Interviewer: Our nanobody covers a patch of strands, loops and a short helical stretch on a cupin domain-containing protein from Niallia taxi.

The target is: MLNIKELLKVTPINGRKYCEFLRENSMSLGIYTLGEKDLDEQLPHSEDEVYIILEGEALINIDGENKAVKEGDVIFVPAFTPHFFTRINGIFKTLVIFSPAEYTNQK

The starting binder is: EVQLQASGGGLVQAGGSLRLSCAASRSNYKRYRRGWYRQAPGKQRELVASIYDDGSTLYPDSVKGRFAISRDNAENTVYLQMNSLKPEDTAVYYCNTAVSLALEFWGQGTQVTVSS

Co-folded model of the target and the binder:
């Protein structure tokens, strides 16, 4: 059993902004952390993805369109859809859910 | 696993130029990005440049207009051209290949030192 308050303590290590904490064939979960000076470099994922914002606020650009997001928002991003976070204010942390597990279809 | 070899670092005077190279072993991953990062003593590793499958690039403001990332797909190699170097560019430079949020591969660093 995992707890949101404990997940918020996850910190980047050696420039690695994403920490996967659960992996099954059907799904994977992790915490993605961005600071004000970070550029979000992510590629479109081969899996469907849900973001649940745990801390902070930002804009998400999905396929060229910006939307404001903040703590408590839930965002679905379909597989192969270009997207990135921008306009980060302070520390931004989001839960990320992939179905199926991330990068399963990358090989 | 992707193995990465960075080279081309060295000592250069402020205002000078260097070109870094990063050769990667071949892999079967369908999509990935390549990038350069740097870490000065006592600081966090930071993005310097990224290049995506479609050839588009991404730079932070601190190096935009001075650094250029490029690639040679036949040699599976990326380059970083660094111009108008400043003492604050002094750092160990790392290259990486990122397949996904959870899956990244990192090379050994190459030292760049810019003297005033």
């Amino acid at each position: 059993m995992l707890n949101i308050k404990e997940l918020l303590k996850v910190t980047p290590i050696n420039g690695r902004k994403y920490c996967e904490f659960l992996r099954e064939n059907s799904m994977s979960l992790g915490i993605y952390t961005l600071g004000e000076k970070d550029l979000d470099e992510q590629l479109p994922h081969s899996e469907d993805e849900v973001y649940i914002i745990l801390e902070g606020e930002a804009l998400i650009n999905i396929d060229g369109e910006n939307k404001a997001v903040k703590e408590g928002d839930v965002i679905f991003v379909p597989a192969f859809t270009p997207h990135f976070f921008t306009r980060i204010n302070g520390i931004f942390k989001t839960l990320v859910i992939f179905s199926p597990a991330e990068y399963t279809n990358q090989k | 696993e992707v193995q990465l070899q960075a080279s081309g670092g060295g000592l250069v005077q402020a205002g000078g130029s260097l070109r870094l190279s990063c050769a990667a072993s071949r892999s079967n991953y369908k999509r990935y990005r390549r990038g350069w990062y740097r870490q000065a003593p006592g600081k966090q590793r930071e993005l310097v440049a990224s290049i995506y499958d479609d050839g588009s690039t991404l730079y932070p403001d601190s190096v935009k207009g001075r650094f250029a990332i490029s690639r040679d797909n036949a040699e599976n190699t990326v380059y970083l051209q660094m111009n108008s170097l400043k003492p604050e560019d002094t750092a160990v430079y790392y290259c990486n290949t990122a397949v996904s949020l959870a899956l990244e591969f990192w090379g050994q660093g190459t030292q760049v030192t810019v003297s005033s």

Numbering is sequential along each chain, not an antibody scheme. How do they meet?

Designer: All structures and binding outcomes here are computed, not measured. The binder's CDR1 lies along target N105 to K107, CDR2 and the framework surround target E41, and CDR3 reaches target Y18, Y32, E102 and Y103. Each step alters the parent, the best design so far.

Interviewer: Is binding lost with Y29F?

Designer: Yes, predicted binding falls sharply. In CDR1, Y29 rests against target K107. Removing just its hydroxyl leaves no reliable pose, which that contact doesn't explain.

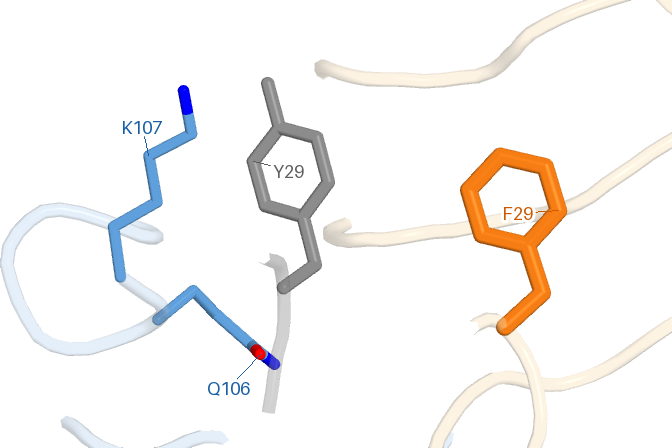
Y29F overlaid on the parent's pose near target Q106 and K107, with the old side chain gray, the new orange and target residues blue. Dashes in these pictures mark polar contacts in a single prediction; a bond that most other predictions lack is treated as absent in the text.

Interviewer: Is E104R better, worse or the same as the parent?

Designer: Far worse, as modelled. The binder's E104, in CDR3, only grazes target R16. Arginine might repel that residue, but no credible complex emerges to check.

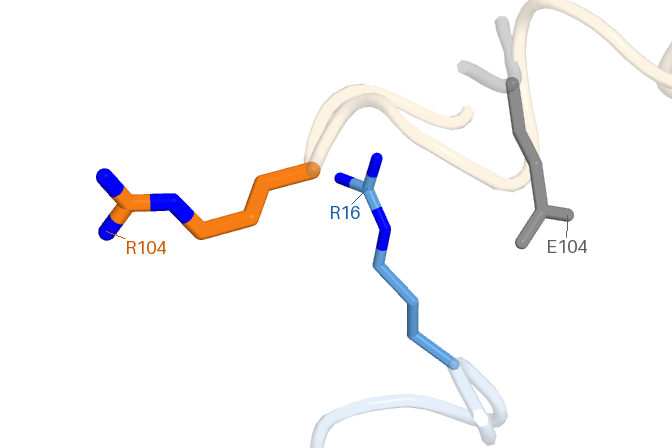
E104R overlaid on the parent's pose beside target R16.

Interviewer: Would you expect R33F with L101H to loosen the hold?

Designer: Yes, greatly, and the pose becomes uncertain. Phenylalanine cannot keep the salt bridge from CDR1's R33 to target E41. Histidine replaces a CDR3 leucine nestled among target Y18, Y32, H45 and F98. Either could be responsible.

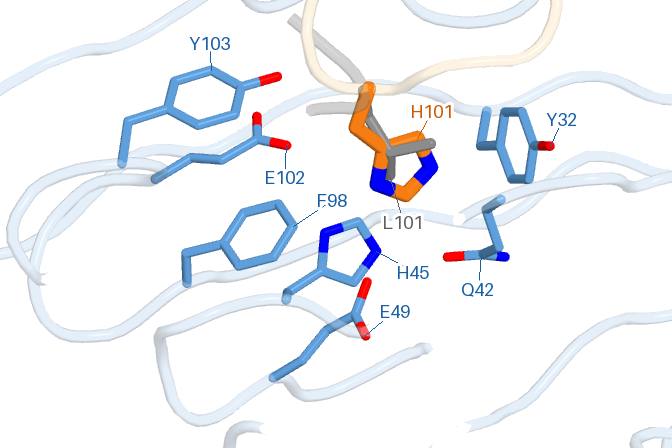
L101H among target Y32, H45, E49 and F98.

Interviewer: Any benefit from N28I with L101Y?

Designer: None, it's a large predicted liability, without a dependable pose. CDR1's N28 merely brushes target Q106 and K107. Tyrosine may overfill the leucine's pocket, but the substitutions aren't separated.

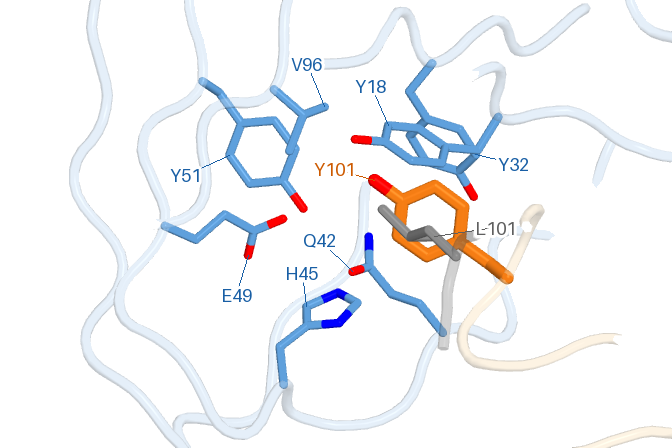
L101Y among target Y18, Y32, H45 and Y51.

Interviewer: Does Y52N cost binding?

Designer: Yes, computed binding declines. CDR2's Y52 lies against target E41 and L43 and hydrogen-bonds to the E41 backbone. Asparagine, probably too short, keeps only the L43 contact. The binder's S50 also loses its bond to E41.

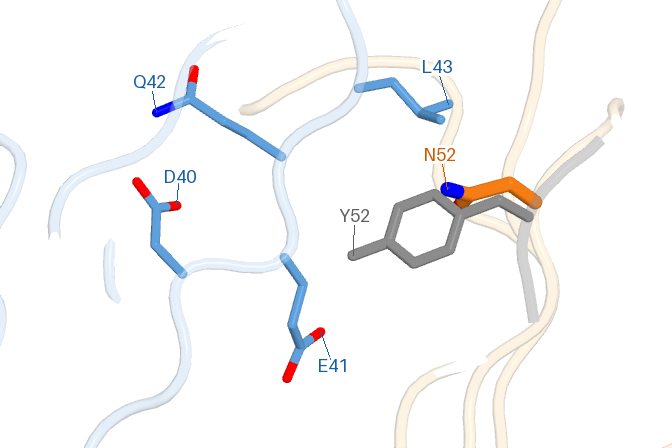
Y52N beside target E41 and L43.

Interviewer: How does S100F compare with the parent?

Designer: It's predicted to be far worse, with no convincing placement. This CDR3 serine sits against target E102 and Y103, where a ring may not fit.

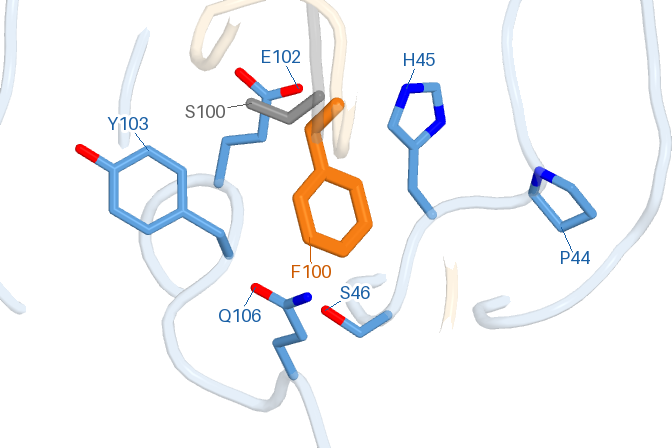
S100F near target H45, E102 and Y103.

Interviewer: Should R31E loosen the grip?

Designer: Yes, the modelled grip weakens drastically and the pose is unresolved. CDR1's R31 touches target P44, and its backbone bonds to target Q106. Glutamate may be unwelcome on a surface with several acidic residues.

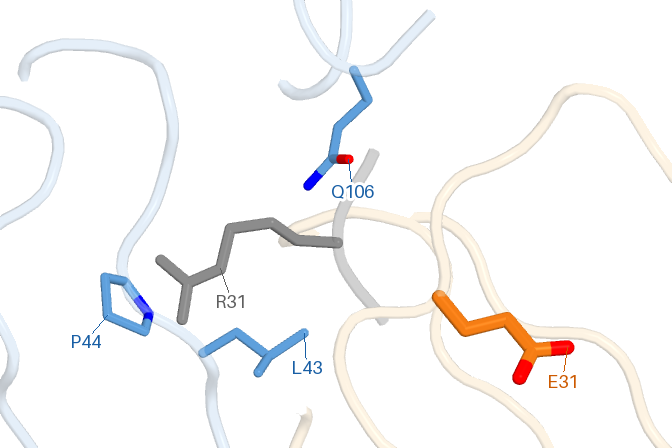
R31E overlaid on the parent's pose near target P44 and Q106.

Interviewer: Anything gained from L101V?

Designer: No, it's a heavy predicted loss, with no trustworthy pose. Valine is still hydrophobic but is shorter and branches beside the backbone, so reaching the target's aromatic pocket may take length.

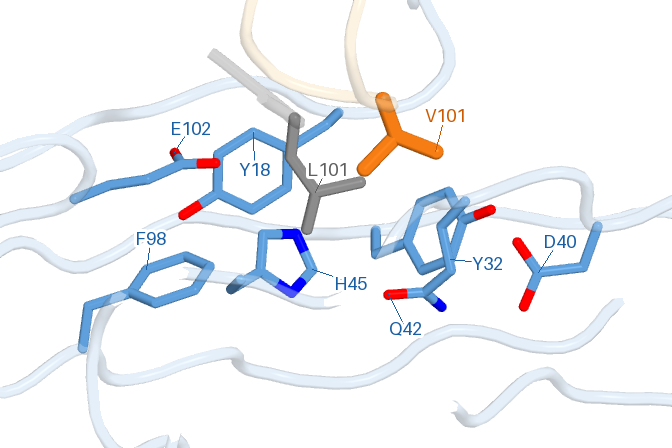
L101V among target Y18, Y32, H45 and F98.

Interviewer: Is binding lost with S50K?

Designer: Yes, severely, in the prediction, and no clear pose remains. CDR2's S50 hydrogen-bonds to target E41. Lysine offers a complementary charge, but perhaps lacks room among the binder residues surrounding that glutamate.

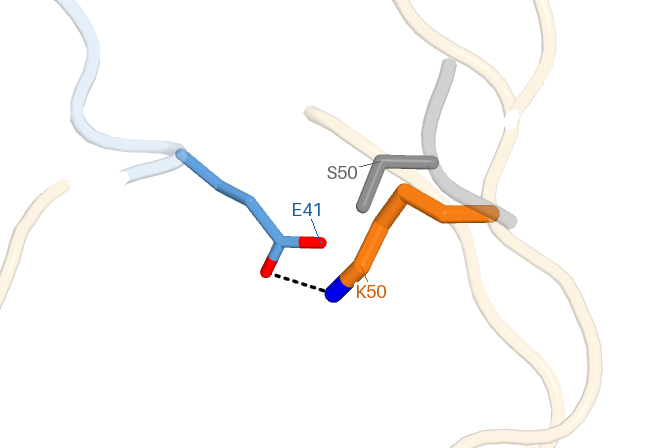
S50K beside target E41.

Interviewer: Is A102S better, worse or the same?

Designer: Better, by prediction. This CDR3 position keeps its contacts with target Y18 and E20 and its backbone bond to target E102. A backbone bond to target R16 goes, but the new hydroxyl bonds to E102, plausibly explaining the gain. This becomes the parent.

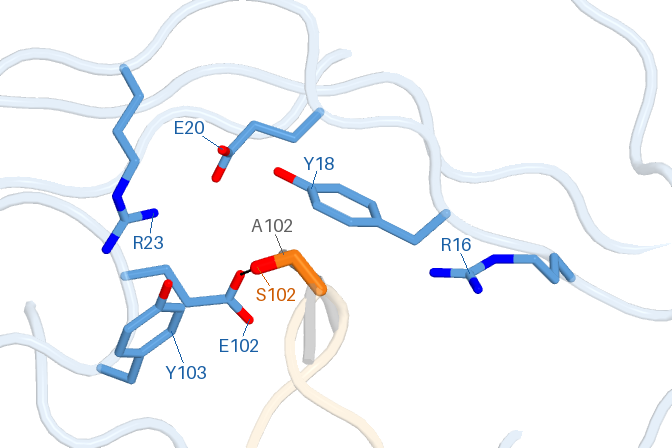
A102S among target R16, Y18, E20 and E102.

Interviewer: Would you expect V99S to loosen the hold?

Designer: Yes, by a lot, and the predicted pose is unreliable. CDR3's V99 leans on target Q106 and bonds to it through the backbone. Serine offers less nonpolar surface, which may unsettle the loop.

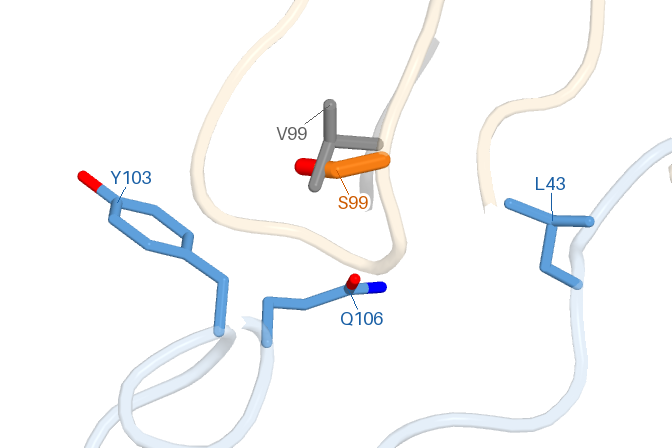
V99S overlaid on the parent's pose near target Y103 and Q106.

Interviewer: Any benefit from N28S with Y32V, both in the binder's CDR1?

Designer: No predicted benefit, no real harm. Before and after, position 28 skims target Q106 and K107, and position 32 skims target L43. The binder's S50 loses its bond to target E41 without evident cost. The parent stays.

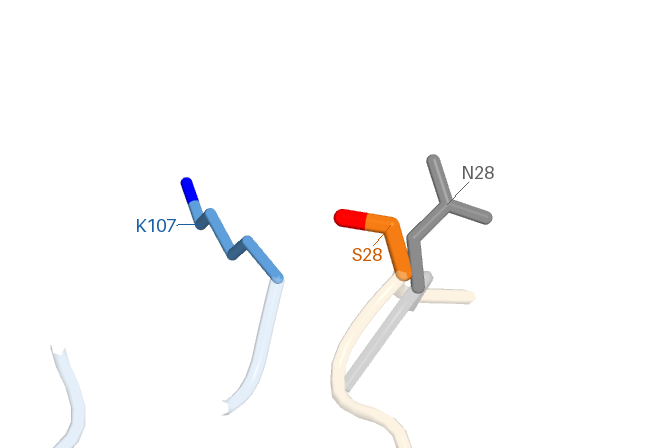
N28S beside target K107.

Interviewer: Does binding suffer with L101T?

Designer: Yes, modelled binding declines. Threonine keeps target Y18 and Y32 and adds a hydrogen bond to target E102, but loses target H45 and F98. The binder's S102 also slips off target E20. As with valine, short reach seems the problem.

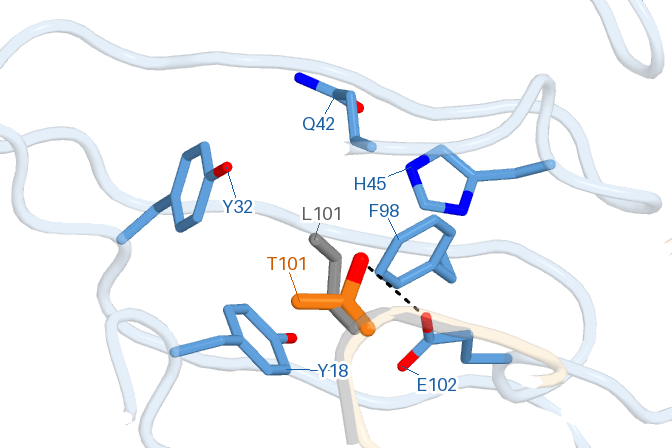
L101T among target Y18, Y32, H45, F98 and E102.

Interviewer: Where does L103I stand against the parent?

Designer: Worse, as computed. Either CDR3 side chain touches target Y103, and the binder's Y29 and V99 now do too. But CDR1's K30 loses its hydrogen bonds to target N105 and Q106, suggesting that altered branching shifts the neighbouring loop.

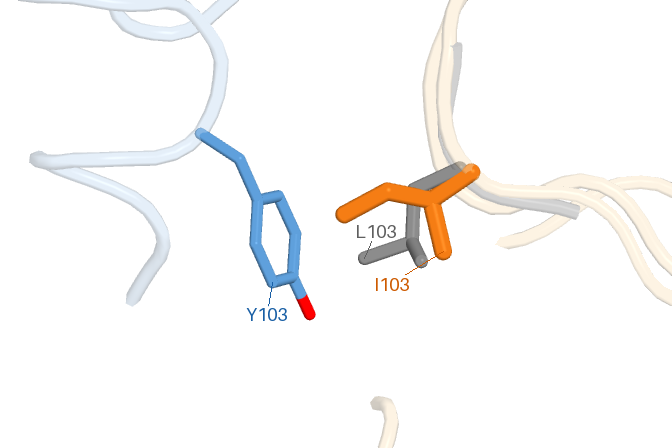
L103I beside target Y103.

Interviewer: Should Y29F with S100A loosen the hold?

Designer: Yes, the predicted hold collapses, leaving no firm pose. Both substitutions remove hydroxyls: Y29 lies against target K107, and S100 in this parent bonds to target E102. Y29F was damaging alone, so it may suffice here.

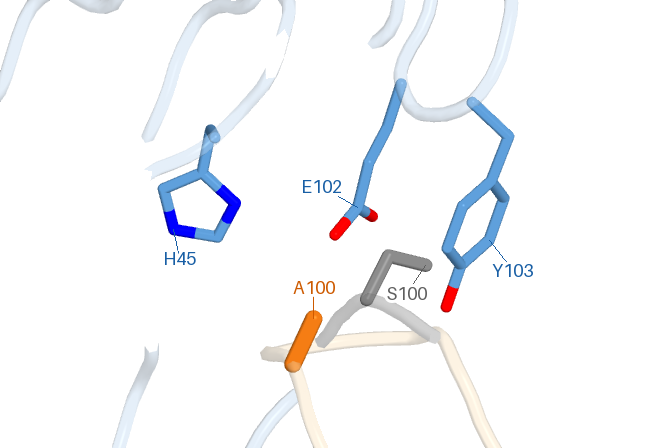
S100A near target H45, E102 and Y103.

Interviewer: Any benefit from S100A alone?

Designer: Yes, a predicted benefit, which points to Y29F in the previous step. Alanine gives up the bond to target E102 but still fits against it and Y103. The binder's S102 gains a bond to target E20, so the loop may settle better. S100A joins A102S in the parent.

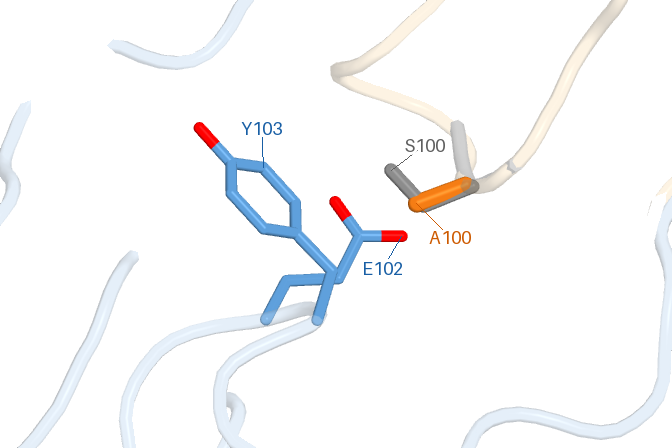
S100A against target E102 and Y103.

Interviewer: Is binding lost with S50V and L101K?

Designer: No, the prediction is a gain. Lysine loses target H45 but keeps Y18 and Y32, adding hydrogen bonds to target Q42 and Y51 and a salt bridge to target E49. Its long chain apparently crosses the aromatic rings to reach polar partners. Valine swaps serine's bond to target E41 for close contact, while the binder's Y37 loses its packing there. Neither substitution is isolated, and both carry forward.

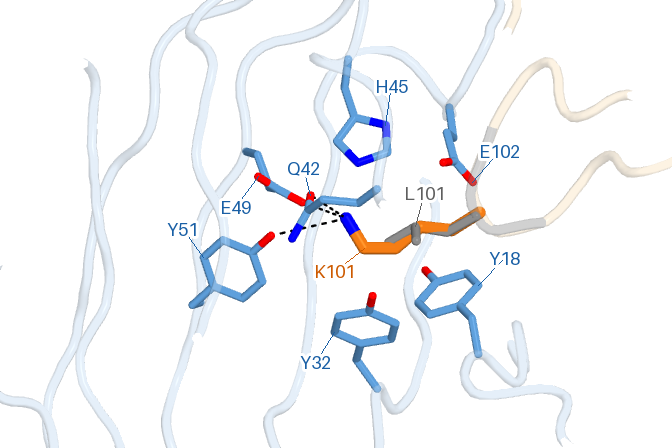
L101K among target Y18, Y32, Q42, E49 and Y51.

Interviewer: Is A100F better, worse or the same?

Designer: Far worse, as modelled. The ring keeps target E102 and Y103 and reaches Q106. However, the binder's K30 loses its backbone bonds to Q106, and its R31 leaves target F80. Bulk here seems to displace CDR1.

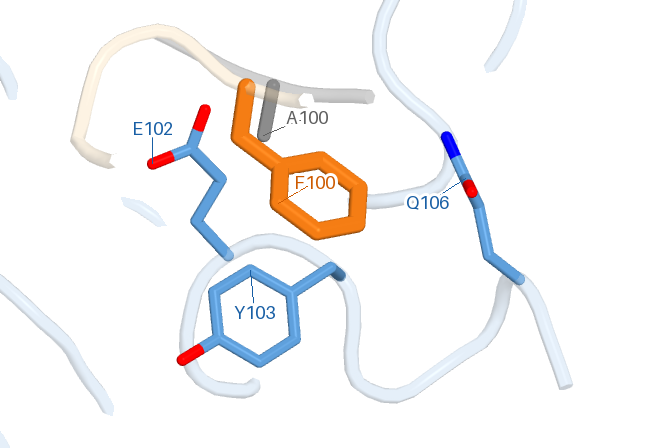
A100F against target E102, Y103 and Q106.

Interviewer: Which design is best overall?

Designer: The one carrying S50V, S100A, L101K and A102S. Its modelled interface is confident, and it is predicted to bind far better than the start.

Its sequence is: EVQLQASGGGLVQAGGSLRLSCAASRSNYKRYRRGWYRQAPGKQRELVAVIYDDGSTLYPDSVKGRFAISRDNAENTVYLQMNSLKPEDTAVYYCNTAVAKSLEFWGQGTQVTVSS

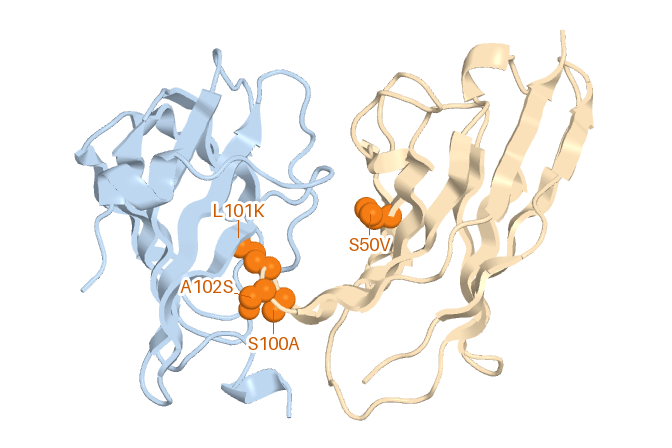
The final complex, with the target pale blue, the binder pale orange and side chains differing from the start as orange spheres.

Interviewer: So what does this target want from a binder?

Designer: In CDR3, the predictions favor a long, flexible side chain at 101: leucine for the target's aromatic pocket, or lysine, seen only alongside V50, to reach target E49. They favor alanine at 100 against target E102 and Y103, and serine at 102 to bond with target E20, R23 and E102.

Around target E41, the favored design keeps the binder's R33, Y37 and Y52 as hydrogen-bond partners, with a compact residue at 50. At target Q106, it keeps backbone bonds from the binder's K30, R31 and V99. The binder's Y29 and L103 are best left alone, while its positions 28 and 32 appear more tolerant.

The predictions disfavor a bulky ring at binder position 100, short branched residues at 101, lysine at 50, smaller polar replacements at 52 or 99, and charge reversals at 31 or 104.